Side-chain variants of a minibinder against a bacterial SMI1/KNR4 family protein

The target is a bacterial SMI1/KNR4 family protein: MLSQKVIAYLKLNNSWFDEIEPNDYEIILEKIGININSDFGKFYACAEEYAGGFHSKDFELWQICWMYDNGDYLEIRKIMNKNLSLSDDYYILSEFEGEAAYFYNKTTQCVELIGYSESGIKKIQSWSSFNNFLEWYFNLN

The starting binder is: MRGPYTPEELEYLIRKIARFFFFRDRVKNGGQPATEEFEEFAEEVMEVVKERGVKNIEDAKKVIDEQLKEYFS

All structures and changes in binding described here are computed predictions, and none has been checked by experiment.

The first mutant, I57L, is predicted to leave binding about where it was. Either side chain, in helix 3 of the binder, only grazes target Asn70. Binder Phe20 loses contact with target Asp72, Tyr73 and Ile76, at no apparent cost. The starting binder remains the parent sequence, on which the next mutant is built.

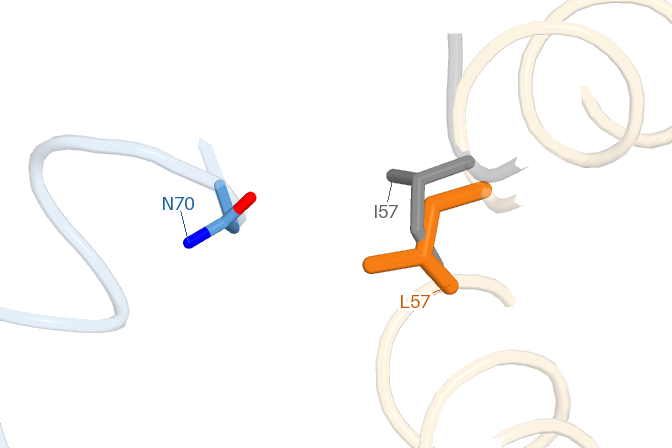
I57L beside target Asn70, with the old side chain in gray, the new one in orange and the target in blue. Dashes in these pictures mark polar contacts in a single prediction; the text follows the consensus of the predictions, so the two can differ.

There is reason to expect that I17L, in helix 1, makes binding much stronger. Isoleucine rests against target Trp66, while leucine keeps that contact and also reaches Asn70. Binder Tyr12 gains contact with target Tyr50 as well. Leucine branches one carbon farther from the backbone, which probably fits this surface better. I17L enters the parent sequence.

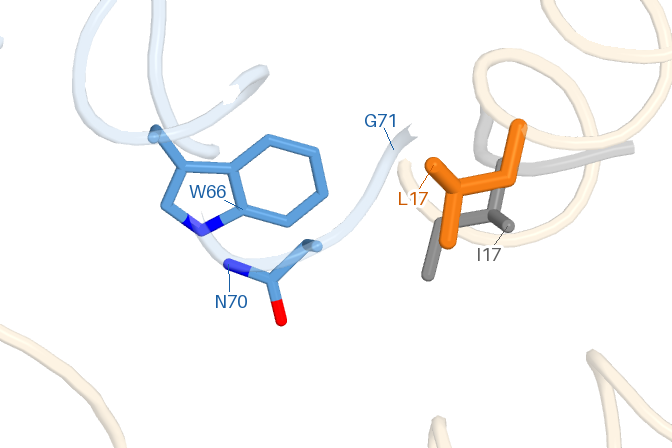
I17L with target Trp66, Asn70 and Gly71.

The binder with L17P should bind far less avidly than the parent sequence. Leucine lay against target Trp66 and Asn70, but the mutant cannot be placed reliably on the target. Proline lacks the amide hydrogen that a helix needs, so it probably distorts helix 1. Leucine stays.

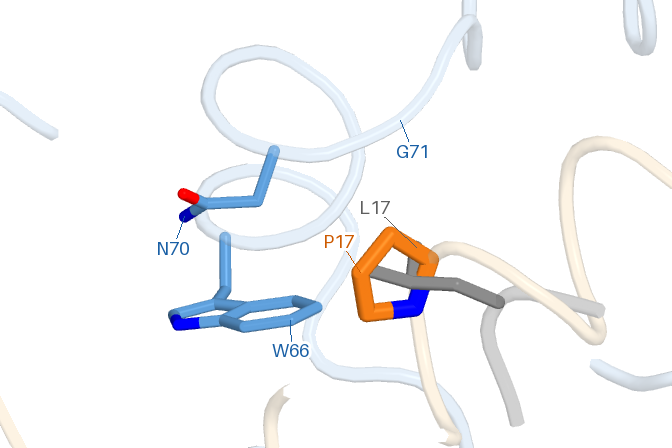
L17P with target Trp66, Asn70 and Gly71.

L17Y makes predicted binding much weaker. Tyrosine still touches target Trp66 and Asn70 and even adds a hydrogen bond to the latter. Elsewhere contacts shift, and binder Tyr5 loses its hydrogen bond to target Trp66. The ring may be too bulky to fit without disturbing its neighbors, and leucine is again retained.

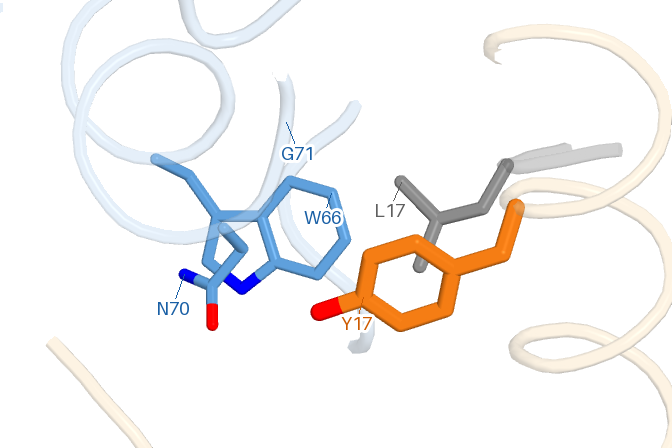
L17Y with target Trp66, Asn70 and Gly71.

K16R, in helix 1, is computed to render the binder far less potent at binding. Lysine forms a salt bridge with target Glu60 and hydrogen bonds to the backbone of Ala51 and Gly52. Arginine keeps the salt bridge but loses the bond to target Gly52 and the packing against Met67. In this setting, its broad guanidinium group seems unable to reproduce lysine's geometry. The mutation is dropped.

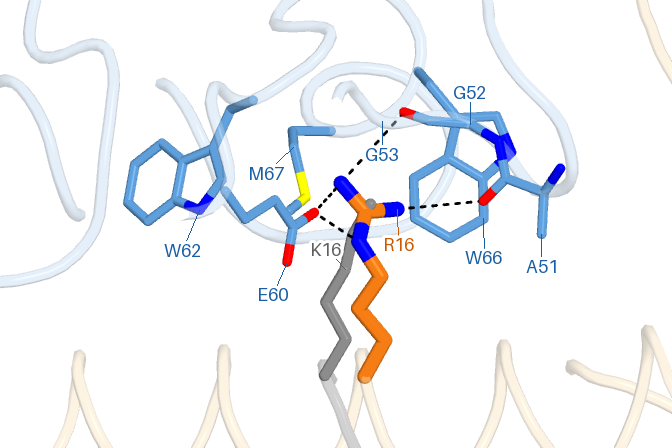
K16R among target Ala51, Gly52, Glu60, Trp66 and Met67.

Q32L, in a binder loop, does not appreciably move predicted binding. Glutamine brushes target Glu99 and Tyr116, whereas leucine settles against Tyr116. The closer nonpolar contact brings no evident benefit, so glutamine stays.

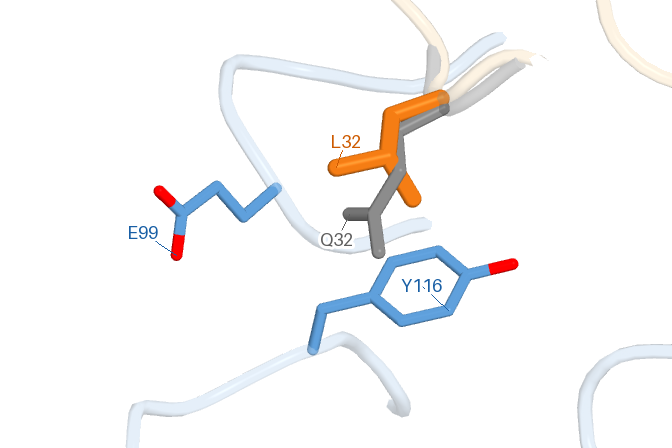
Q32L near target Glu99 and Tyr116.

There is reason to expect that F23N makes binding neither stronger nor weaker. This helix 1 position trades packing against target Ile76, Met80 and Phe96 for a hydrogen bond to Glu95. Binder Arg19 loses its salt bridge to that glutamate, while binder Arg24 gains one to target Glu75. Gains and losses plausibly cancel, and the parent sequence is unchanged.

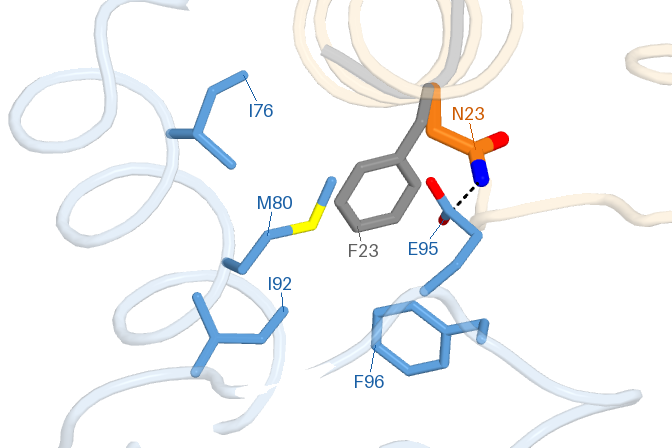
F23N with target Ile76, Met80, Glu95 and Phe96.

The binder with Y5H should bind less avidly than the parent sequence. From the loop before helix 1, tyrosine forms a hydrogen bond to target Trp66. Histidine makes no lasting contact, probably because it is too short to span the gap. Tyrosine is kept.

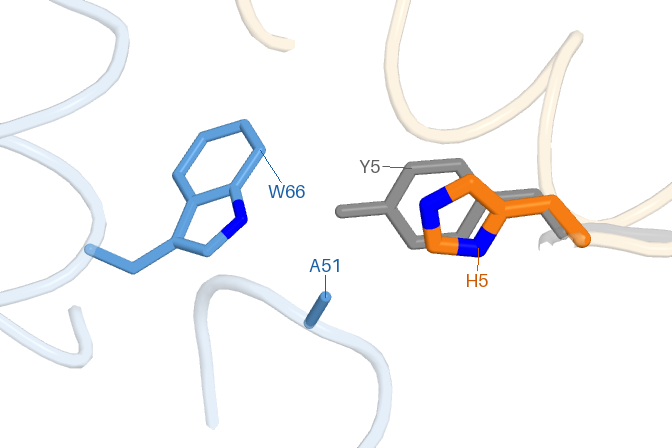
Y5H near target Ala51 and Trp66.

Y12V, in helix 1, makes modelled binding weaker. Tyrosine lies against target Tyr50, Ala51, His55 and Glu60, with hydrogen bonds to the last two. Valine retains only the contact with target Ala51. The site appears to reward both a broad ring and a polar tip, so tyrosine stays.

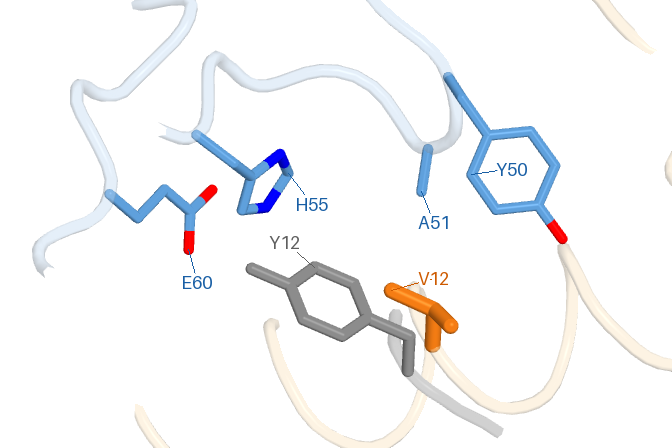
Y12V with target Tyr50, Ala51, His55 and Glu60.

F20A is predicted to render the binder more potent at binding. In helix 1, phenylalanine contacts target Trp62, Met67, Gly71, Asp72 and Ile76, whereas alanine only skims Trp62, Met67 and Ile76. Binder Val27 gains contact with target Asn83, but other contacts go, including that of binder Leu17 with target Asn70. The contacts alone do not explain the gain, though removing the ring may relieve crowding. F20A joins I17L in the parent sequence.

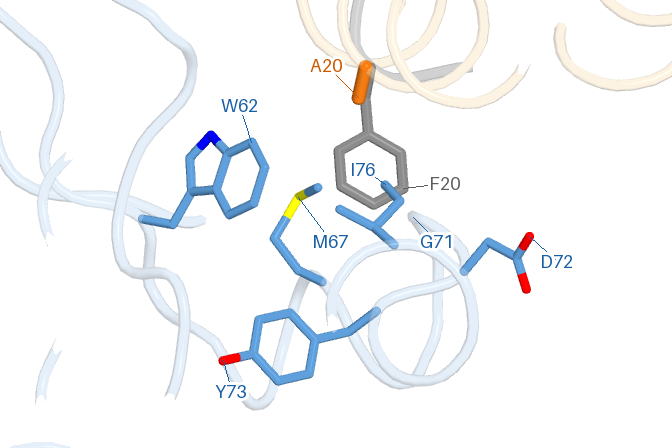
F20A with target Trp62, Met67, Gly71, Asp72 and Ile76.

K16D is expected to impair binding. Lysine's salt bridge to target Glu60 disappears, along with its hydrogen bonds to the backbone of Ala51 and Gly52. Aspartate cannot donate those bonds, and its negative charge close to the glutamate is probably repulsive. Lysine is retained.

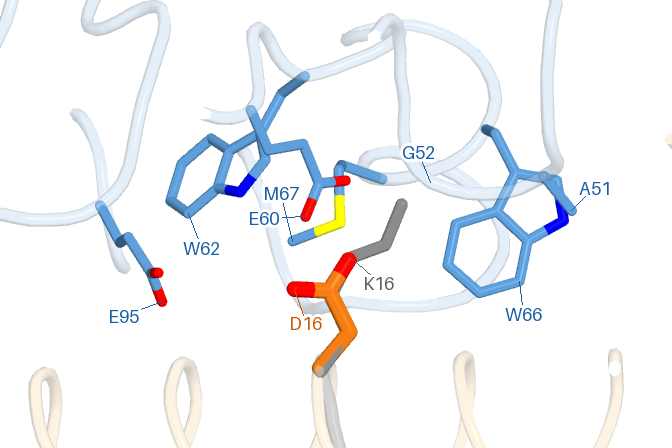
K16D among target Ala51, Gly52, Glu60 and Trp66.

There is reason to expect that K16R, now made alongside binder Ala20, leaves binding about the same. Arginine gives up lysine's packing against target Glu60 and Trp66, but this time it keeps the backbone bonds to both Ala51 and Gly52 as well as the salt bridge. The contrast with the earlier arginine mutant suggests that a positive charge serves best when those bonds also form. Lysine stays.

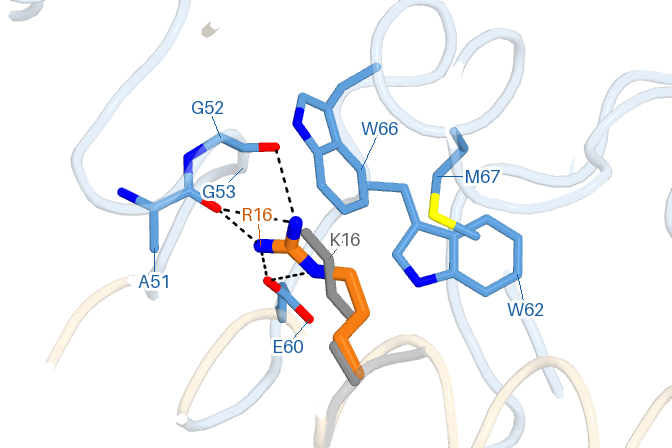
K16R in the Ala20 binder, among target Ala51, Gly52, Glu60 and Trp66.

The binder with E9V should bind about as avidly as the parent sequence. Early in helix 1, glutamate leans on target Tyr50, and valine touches Ala51 instead. One contact seems to substitute for the other, and the mutation is not carried forward.

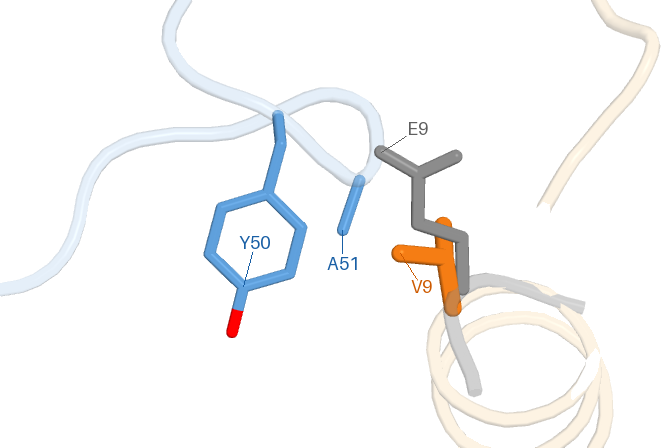
E9V beside target Tyr50 and Ala51.

F23N, repeated in the Ala20 binder, makes predicted binding stronger. Packing against target Met80 and Phe96 again gives way to a hydrogen bond with Glu95, and binder Arg19 again loses its salt bridge. Now, however, the backbone of binder Ala20 also bonds to target Glu95, while binder Pro33 and Thr35 gain contacts with target Met80 and Glu97, respectively. The small residue at binder position 20 may let the glutamate approach the helix, which would explain why one mutation has two outcomes. F23N enters the parent sequence.

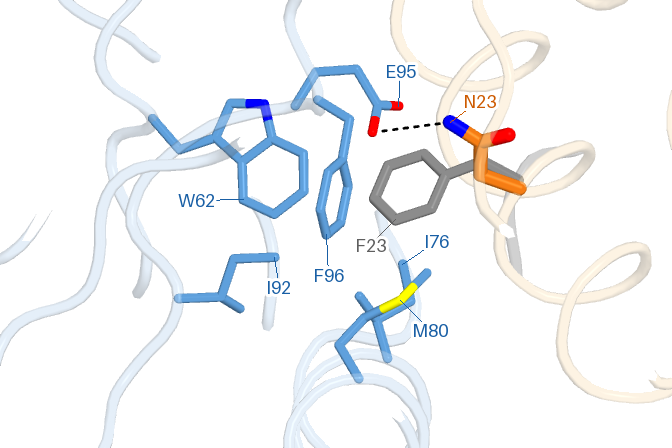
F23N in the Ala20 binder, with target Met80, Glu95 and Phe96.

K28N is computed to render the binder neither more nor less potent at binding. Late in helix 1, asparagine keeps lysine's contact with target Ile79 but loses the salt bridge to Glu75. That ion pair presumably contributes little, as is common where water competes for the charges. The parent sequence stands.

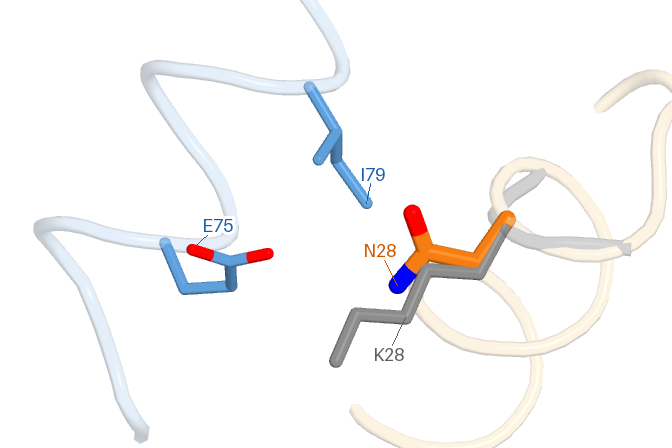
K28N beside target Glu75 and Ile79.

R24K, also in helix 1, has little effect on modelled binding. Both side chains pair with target Asp72 and lie along Glu75, Ile76 and Ile79. Lysine adds a salt bridge to target Glu75, which again seems to count for little. Arginine is kept.

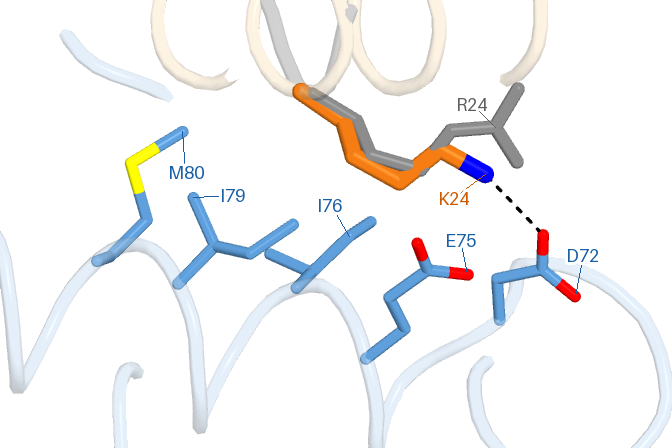
R24K with target Asp72, Glu75, Ile76 and Ile79.

There is reason to expect that E8Q makes binding no different. Near the start of helix 1, glutamate scarcely reaches target Tyr50 and glutamine has no persistent contact, so there is probably little to gain or lose. The mutation is not adopted.

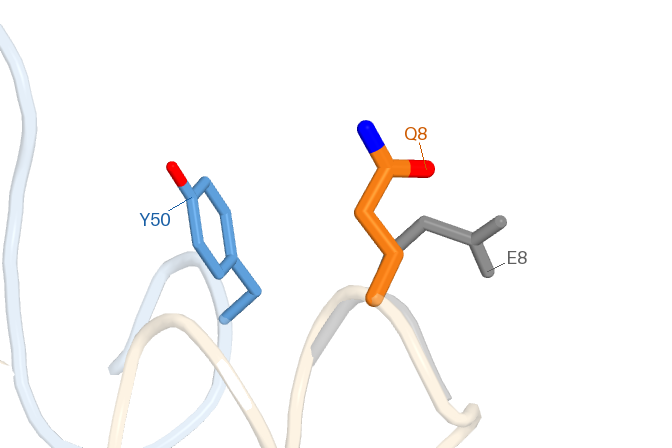
E8Q near target Tyr50.

The best design in the series, predicted to bind far better than the starting binder, is I17L/F20A/F23N: MRGPYTPEELEYLIRKLARAFFNRDRVKNGGQPATEEFEEFAEEVMEVVKERGVKNIEDAKKVIDEQLKEYFS

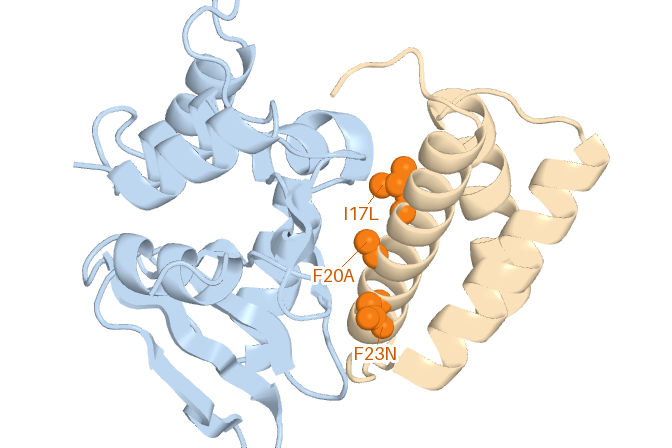
The final complex, with the target in pale blue, the binder in pale orange and the I17L/F20A/F23N side chains as orange spheres.

Against this target, the predictions favor an interface carried by binder helix 1, supported by a tyrosine at position 5 that can reach target Trp66. Binder position 12 does better with tyrosine, which offers a ring and a hydroxyl near target His55 and Glu60. Binder position 16 calls for a positive side chain that pairs with target Glu60 and bonds to the backbone of Ala51 and Gly52, which lysine does more dependably than arginine. At binder position 17, leucine is favored against target Trp66.

Farther along the binder helix, the predictions prefer a small alanine at position 20 and, once it is present, a polar asparagine at 23, both bonding to target Glu95. Binder positions 8, 9, 24, 28, 32 and 57 tolerate the substitutions tried. What the predictions disfavor in the binder is proline or a bulky tyrosine at 17, a negative charge at 16, shorter replacements for the tyrosines at 5 and 12, and keeping phenylalanine at 20 merely because it touches more of the target.